Q: What is the target, and where does the binder sit?

A: The target is HypA from Bacillota, a hydrogenase maturation factor. The site spans a strand near its C-terminus, neighboring helices and loops bearing phenylalanines. A 73-residue minibinder covers it with an N-terminal loop and its first and third helices.

Q: Here is the target sequence: MHELSLMEGVMEIVKDSAAQNNIKRVKHLKLVVGKFSMALPDSLRFAFDALAGVEELFQGAVLEIEEKDIICLCQQCQQRTTIEDGFHFVCSSCGSIRLEIVQGRELYLDYYEGDEN

And here is the starting binder: QRYQPEEGNKKLHLNFLKESGYRFLLMKAREEGLSLDVAEEFMETVKDVTPDQPMAVVNAFDKYLQKLLEEIQ

The predicted pose of the binder on its target:
Amino acid sequence: MHELSLMEGVMEIVKDSAAQNNIKRVKHLKLVVGKFSMALPDSLRFAFDALAGVEELFQGAVLEIEEKDIICLCQQCQQRTTIEDGFHFVCSSCGSIRLEIVQGRELYLDYYEGDEN
Amino acid sequence: QRYQPEEGNKKLHLNFLKESGYRFLLMKAREEGLSLDVAEEFMETVKDVTPDQPMAVVNAFDKYLQKLLEEIQ
């Protein structure tokens, strides 16, 4: 599952950092996900719950997800267009397909919070 | 206490830029009944890009997405 593999990568980052900082319990994670990832927030939450349930480090941890829309800058008219779920890459103002994607490719752990003891 | 692991994030971001870019181009080409060559060329272009150069993947994706959009016309 795409979301499971993504979450495994995120949790590995947290586990590595927690080991370096002597963190024994993770309380909160914030993940920023752009819509180009095609990762569904509910599926990411399901993956997190499954993986966290078998790791003492993540017992009781809360996952926060911030989803970012796909936003393009039209190279012809300089207006911005938000690309909806149908992924139609056409400027809503002038009809050009000459677009620069300026948001929506995010995929990162913004931060996590935890305790050393 | 809040932690922001930068190095792990760079690797995570790069890997998903490559994967998400490939998956998107593949999905879009299949939806439009077009050749999958655009997606394969994208992956070949970015396969050796390292985590310190994420813009190389971004720029490649934009090039190949534009190529695909022009073929849809």
């Amino acid at each position: 599952m795409h979301e499971l593999s993504l979450m495994e990568g995120v949790m590995e980052i947290v586990k590595d950092s927690a080991a370096q900082n002597n963190i024994k319990r993770v309380k909160h994670l914030k993940l920023v996900v752009g819509k180009f990832s095609m990762a569904l927030p509910d599926s990411l939450r399901f993956a997190f719950d499954a993986l966290a349930g078998v790791e003492e480090l993540f017992q009781g941890a809360v996952l926060e997800i911030e989803e970012k829309d796909i936003i393009c800058l039209c190279q012809q008219c300089q207006q911005r267009t938000t690309i909806e779920d149908g992924f139609h890459f056409v400027c809503s103002s002038c009809g050009s397909i000459r677009l620069e994607i300026v948001q929506g490719r995010e995929l990162y752990l913004d931060y996590y919070e935890g305790d050393e003891n | 206490q809040r932690y922001q692991p930068e190095e792990g994030n760079k690797k995570l971001h790069l890997n998903f830029l490559k994967e998400s870019g490939y998956r998107f181009l593949l999905m879009k080409a299949r939806e439009e009944g077009l050749s999958l060559d655009v997606a394969e060329e994208f992956m070949e272009t970015v396969k050796d890009v390292t985590p310190d150069q994420p813009m190389a993947v971004v720029n490649a994706f934009d090039k190949y997405l534009q190529k695909l959009l022009e073929e849809i016309q």

How much of what follows is measured?

A: None: however plausible they look, the structures and binding effects are all computed predictions. Each trial is compared with the template, the best design so far.

Q: What does Gln4Thr do in the binder's N-terminal loop?

A: It is predicted to strengthen binding, and it enters the template. Glutamine rests against target Tyr111, whereas threonine hydrogen-bonds to the backbone of target Asp110. A short polar side chain probably ties the loop more closely to the strand.

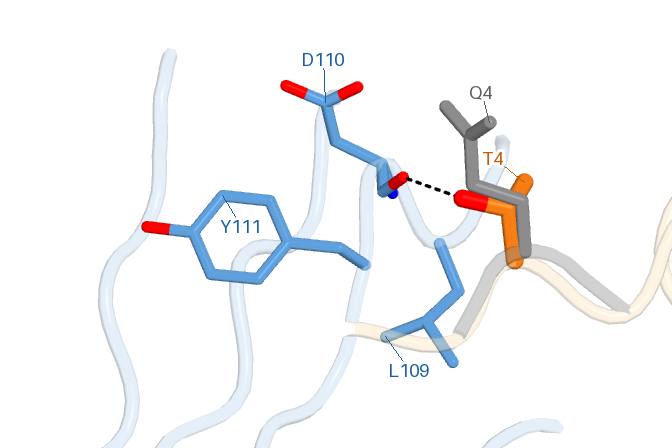
Gln4Thr, with the old side chain in gray, the new one in orange and target Leu109, Asp110 and Tyr111 in blue. The close-ups each come from a single predicted structure, whose polar contacts are dashed; some don't hold up in repeat predictions, and the text doesn't count them.

Q: How does Leu17Asp fare in the first helix?

A: Predicted binding is far weaker, so leucine stays. It lies against target Arg105, which aspartate hardly reaches, and binder His13 and Val58 also lose their contacts with that arginine. An opposite charge looks attractive, but this spot seems to need nonpolar cover for the arginine's long side chain.

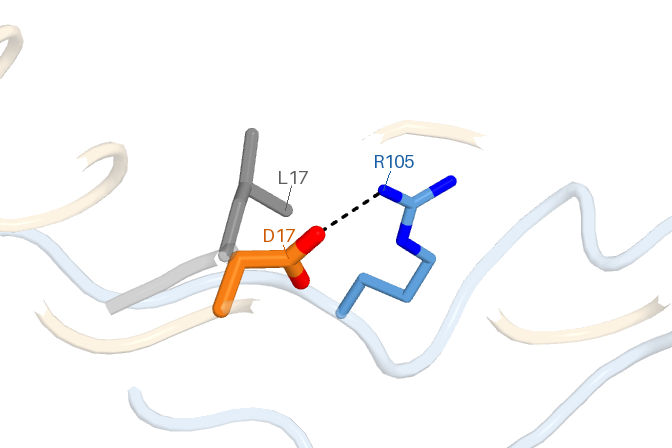
Leu17Asp beside target Arg105.

Q: And Pro5Trp in the loop?

A: It is predicted to weaken binding greatly and is dropped. Tryptophan meets target Ile13, Leu109 and Tyr112 just as proline does, but binder Arg2 and Thr4 lose their hydrogen bonds to the strand. The bulky ring may push the loop out of place.

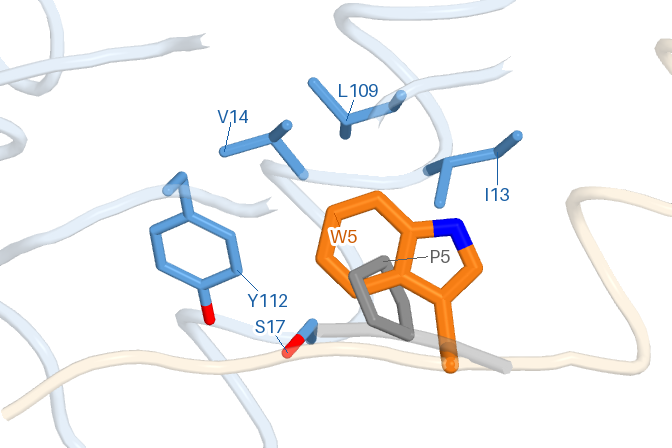
Pro5Trp with target Ile13, Leu109 and Tyr112.

Q: What about Tyr3Ile/Gly8Phe, in the loop and first helix?

A: Predicted binding is much weaker, and neither edit is kept. Isoleucine preserves tyrosine's contacts, including the backbone hydrogen bond with target Tyr112. Where glycine only grazes target Ile13, phenylalanine presses against Ile13, Asp16 and Ser17, while binder Leu12 leaves target Val10. Crowding between the helices is plausible, though the pair cannot assign blame.

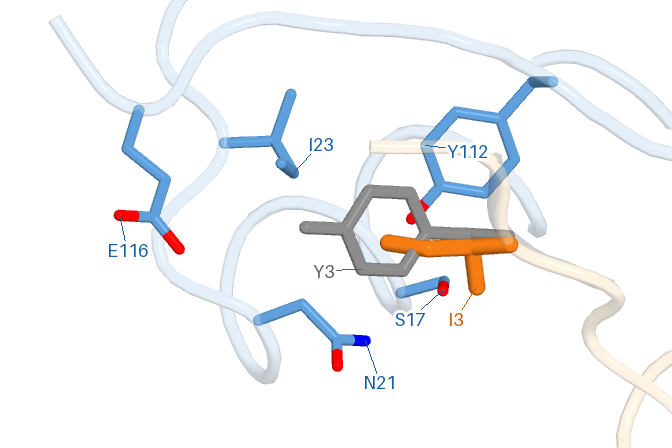
Tyr3Ile with target Asn21, Ile23 and Tyr112.

Q: What happens with Gln1Tyr/Arg23Pro?

A: The pair is predicted to weaken binding sharply, leaving the template unchanged. At the binder's tip, tyrosine gains a backbone hydrogen bond with target Gly114. In the first helix, proline gives up arginine's contact with target His2, and binder Phe16 and Leu17 come away from target Arg105. Proline may distort the helix, but its effect is not isolated.

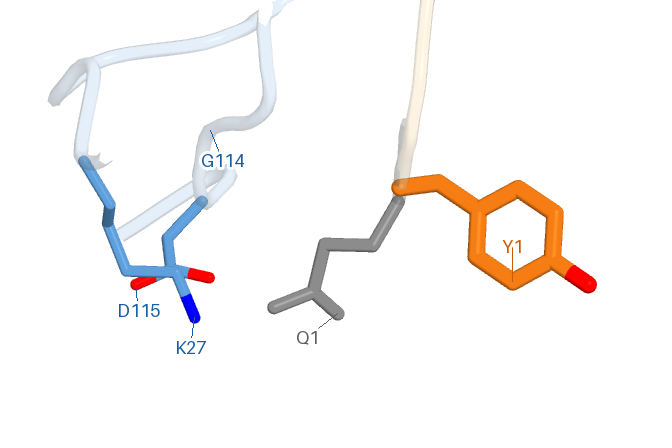
Gln1Tyr near target Lys27, Gly114 and Asp115.

Q: How does Tyr3Val compare?

A: Predicted binding is about the same, and the template keeps tyrosine. Valine loses touch with target Asn21 and Ile23 but retains the contact and backbone hydrogen bond with Tyr112. That suggests backbone pairing matters more than the ring, and casts suspicion on Gly8Phe in the earlier pair.

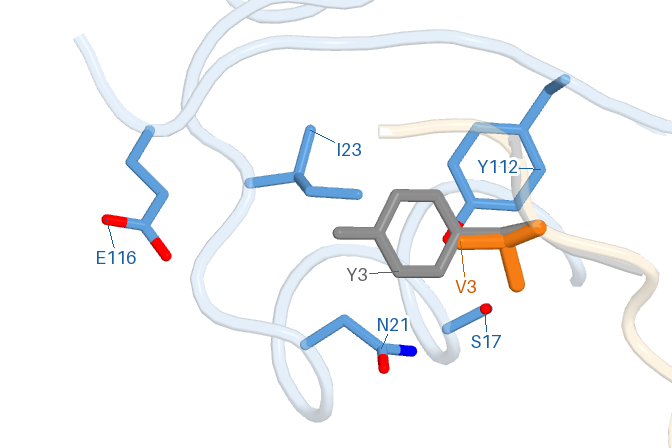
Tyr3Val with target Asn21, Ile23 and Tyr112.

Q: What comes of Arg2Trp/Leu12Val?

A: Predicted binding is far weaker, so both are discarded. In the template, loop residue Arg2 hydrogen-bonds to target Tyr111 and forms a salt bridge with Glu113, while binder Leu12 nestles among target Gly9, Val10, Ile13 and Leu107. The edits remove a charge and shorten a hydrophobic side chain, but the variant cannot be placed reliably, so its contacts offer no explanation.

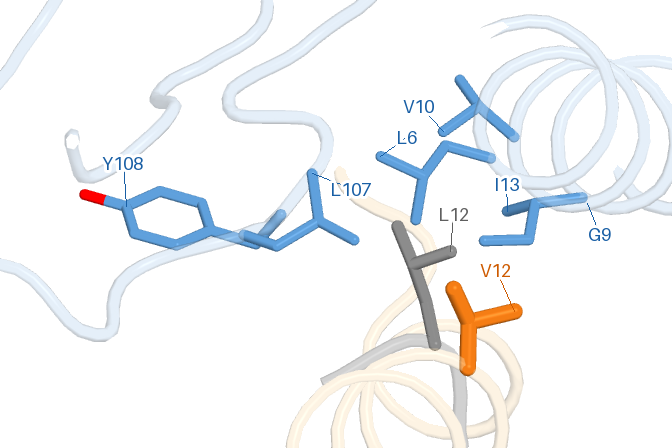
Leu12Val among target Gly9, Val10, Ile13 and Leu107.

Q: And His13Leu in the first helix?

A: It leaves predicted binding essentially unchanged, and histidine remains. Its hydrogen bond to the backbone of target Arg105 disappears, and leucine only brushes Arg105 and Leu107. That bond apparently adds little, perhaps because water is an equally good partner.

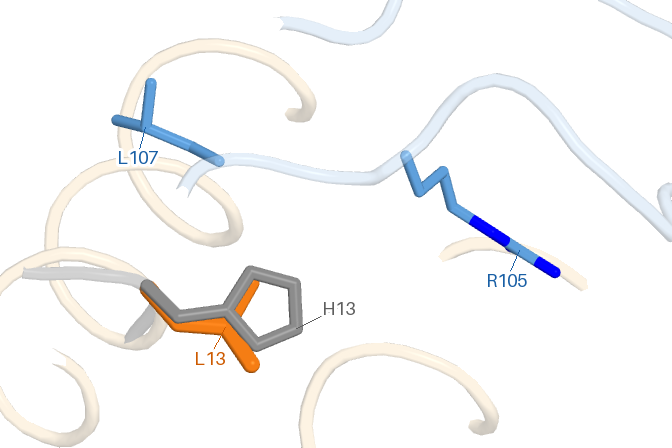
His13Leu beside target Arg105 and Leu107.

Q: What does Phe24Gly/Leu69Val do across the first and third helices?

A: It is predicted to weaken binding and is not adopted. Binder Phe24 fits among target Phe36, Met38, Phe87 and Phe89, a hydrophobic patch that glycine leaves almost untouched. Position 69 switches from target Phe89 to Ile97. Poorer coverage of the patch is a likely cause, and either edit could contribute.

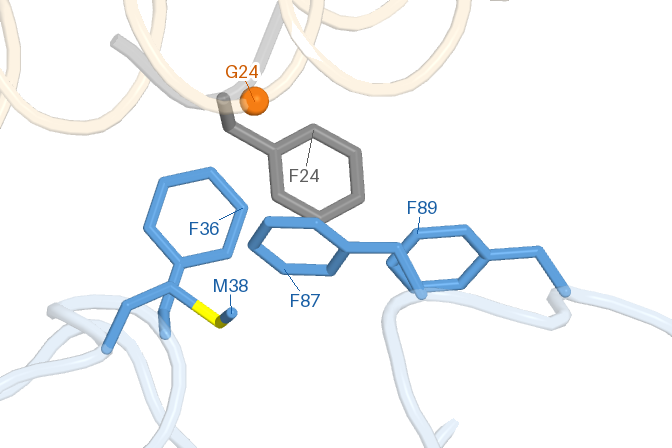
Phe24Gly with target Phe36, Met38, Phe87 and Phe89.

Q: How about Gly8Asn?

A: Predicted binding is much weaker, so glycine stays. Asparagine makes fuller contact with target Ile13 and nothing is lost elsewhere, so the contacts alone do not explain it. Taken with the Gly8Phe variant, it suggests there is little room for a side chain here.

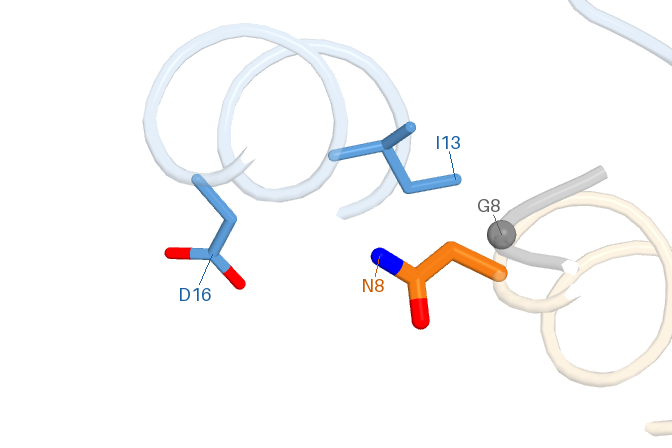
Gly8Asn near target Ile13 and Asp16.

Q: What is the result of Pro5Ser/Lys28Ile?

A: Predicted binding is stronger, and both edits join the template. Serine gives up most of proline's contact with target Ile13, Leu109 and Tyr112. In the first helix, isoleucine loses lysine's hydrogen bond to the backbone of target Phe87 and just reaches Phe89. Meanwhile, binder Thr4 shifts its hydrogen bond from target Asp110 to Leu109, and binder Phe16 and Ser20 settle against target Phe36. The gain may come from this reseating, with neither edit separately credited.

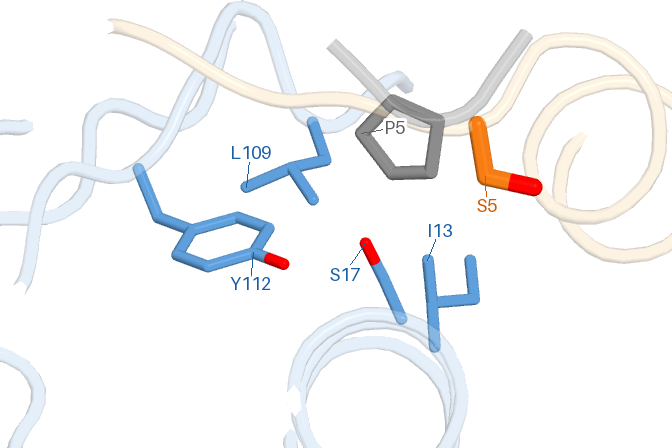
Pro5Ser with target Ile13, Leu109 and Tyr112.

Q: And Phe61Ile in the third helix?

A: This edit is predicted to weaken binding, so phenylalanine is retained. Its ring spans target Phe36 and Ile101, whereas isoleucine reaches only Phe36, and binder Val58 loses contact with target Arg105. Reach seems to matter here as well as hydrophobicity.

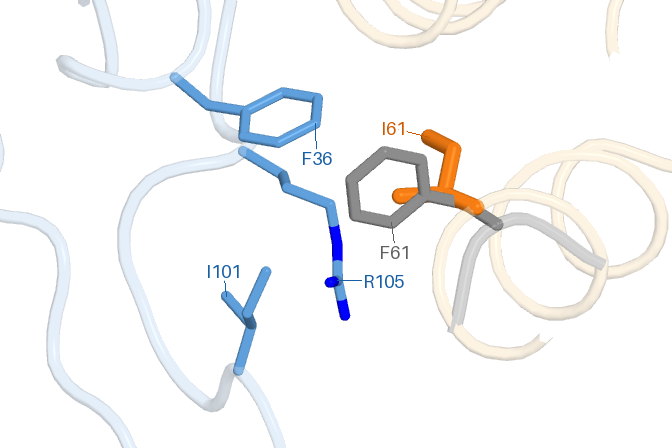
Phe61Ile with target Phe36, Ile101 and Arg105.

Q: What does Tyr3Pro do?

A: Predicted binding is far weaker, and the template stands. Proline still touches target Tyr112, but the backbone hydrogen bond is gone, as are tyrosine's contacts with Asn21, Ile23 and Glu116. Binder Thr4 also loses its bond to target Leu109. Since valine is tolerated here, the likely problem is proline's backbone, which has no amide hydrogen to offer the strand.

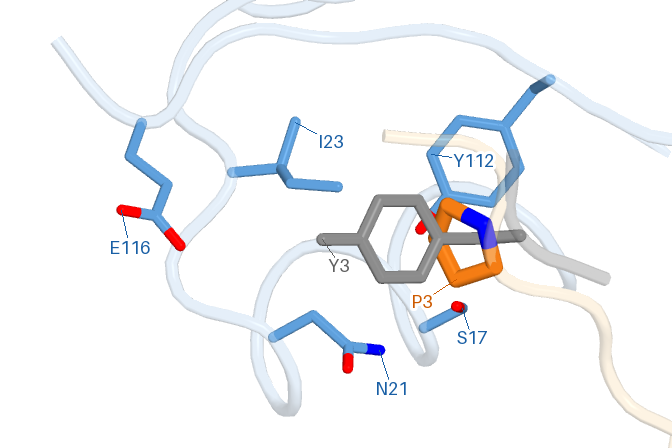
Tyr3Pro with target Asn21, Ile23, Tyr112 and Glu116.

Q: How does Asn9Ile/Gln66Val fare?

A: It is predicted to weaken binding greatly, and neither edit carries forward. In the first helix, Asn9 hydrogen-bonds to the backbone of target Leu109. Isoleucine touches target Ile13 and Tyr108 but cannot make that bond, and binder Thr4 loses its own bond to Leu109. Position 66, in the third helix, only skims target Ile97 before and after, so Asn9Ile is the likelier cause, though unproven.

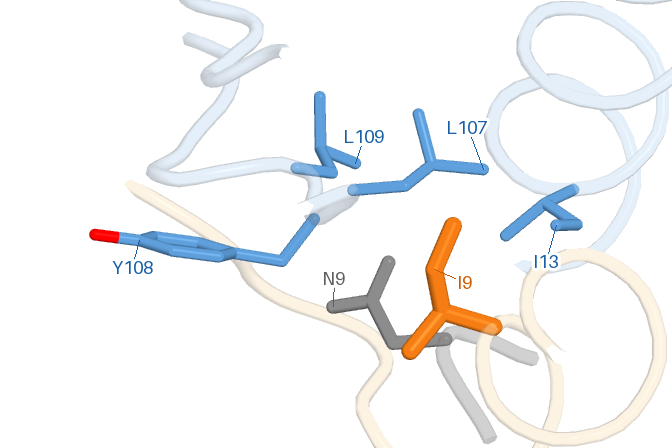
Asn9Ile with target Ile13, Tyr108 and Leu109.

Q: What about Ser5Trp?

A: Predicted binding is much weaker, so serine stays. Tryptophan leans more fully on target Ile13, but binder Thr4 loses its hydrogen bond to target Leu109. As with Pro5Trp, bulk here seems to disturb the neighboring residue's hold on the strand.

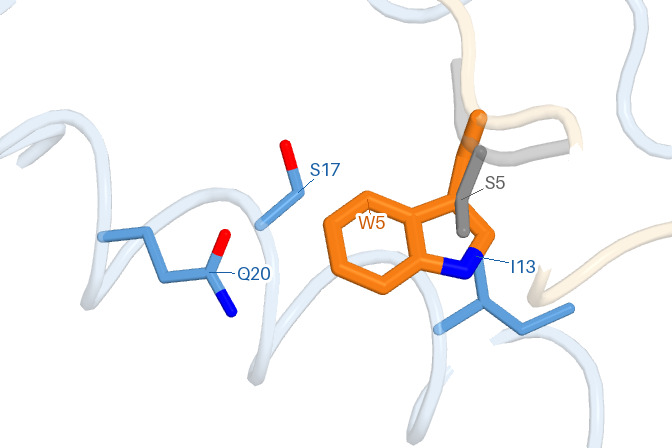
Ser5Trp near target Ile13, Ser17 and Gln20.

Q: And Phe16Met in the first helix?

A: Methionine is predicted to strengthen binding and becomes part of the template. Like phenylalanine, it touches target Phe36, Ser37, Arg105 and Leu107. The main difference lies a helical turn away, where binder Ser20 gains hydrogen bonds to the backbone of target Phe36 and Ser37. A flexible side chain may let the helix settle better than a rigid ring does.

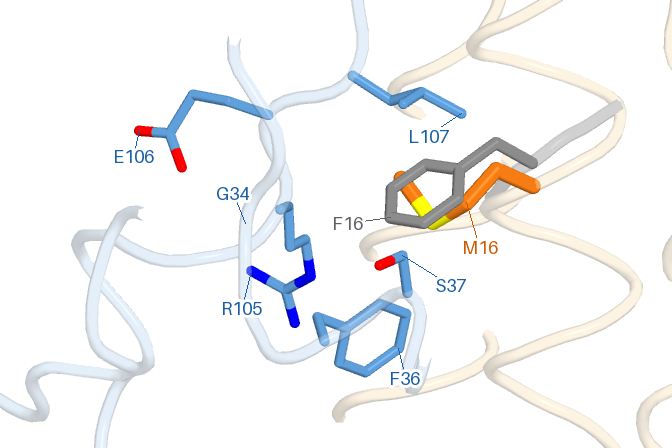
Phe16Met among target Phe36, Ser37, Arg105 and Leu107.

Q: What happens with Ser20Ile?

A: Predicted binding is weaker, and serine is kept. Isoleucine still contacts target Phe36 and Ser37 but has no hydroxyl to bond with their backbone. Binder Met16 also leaves target Phe36, and binder Ile28 and Leu65 leave target Phe89, suggesting that the larger side chain props the surfaces apart.

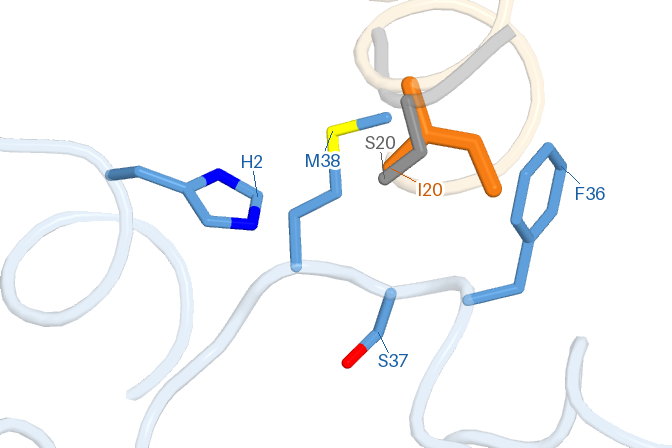
Ser20Ile beside target Phe36 and Ser37.

Q: Which design ranks highest overall?

A: The one carrying Gln4Thr/Pro5Ser/Phe16Met/Lys28Ile. Its predicted binding is far stronger than the starting binder's, and its interface is modelled with confidence.

Its sequence is: QRYTSEEGNKKLHLNMLKESGYRFLLMIAREEGLSLDVAEEFMETVKDVTPDQPMAVVNAFDKYLQKLLEEIQ

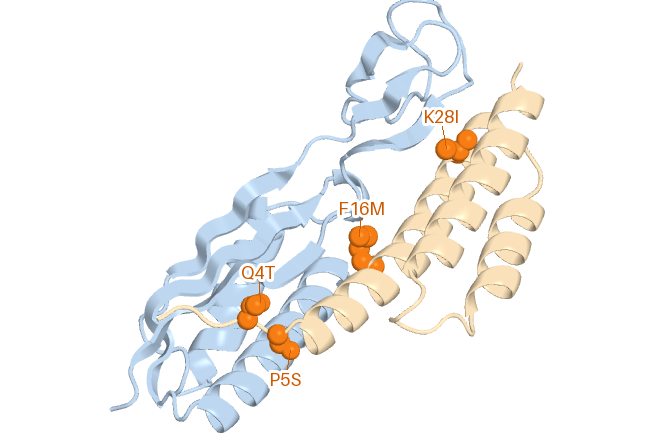
The whole final complex, with the target in pale blue, the binder in pale orange and side chains that differ from the start as orange spheres.

Q: What does this target want from a binder?

A: Along the target's strand, the predictions favor hydrogen bonds to its backbone: from binder Thr4 and probably Asn9, and from the main chain of position 3, which accepts tyrosine or valine but not proline. Binder Arg2 adds a salt bridge to target Glu113, though its value is not isolated. Facing target Ile13, they favor small residues, with glycine at binder position 8 and serine at 5.

Along the binder's helices, they favor methionine at 16, leucine at 17 against target Arg105, and a small hydrogen-bonding serine at 20. The hydrophobic surface around target Phe36 suits a large ring at binder position 61. Binder Leu12 and Phe24 also look worth keeping, although that evidence comes from paired edits.

The predictions argue against bulk at binder positions 5, 8 and 20, aspartate at 17, and trimming side chains that cover the target's phenylalanines. Extra contact at one position is a poor trade when it costs a neighbor its hydrogen bond to the target's backbone.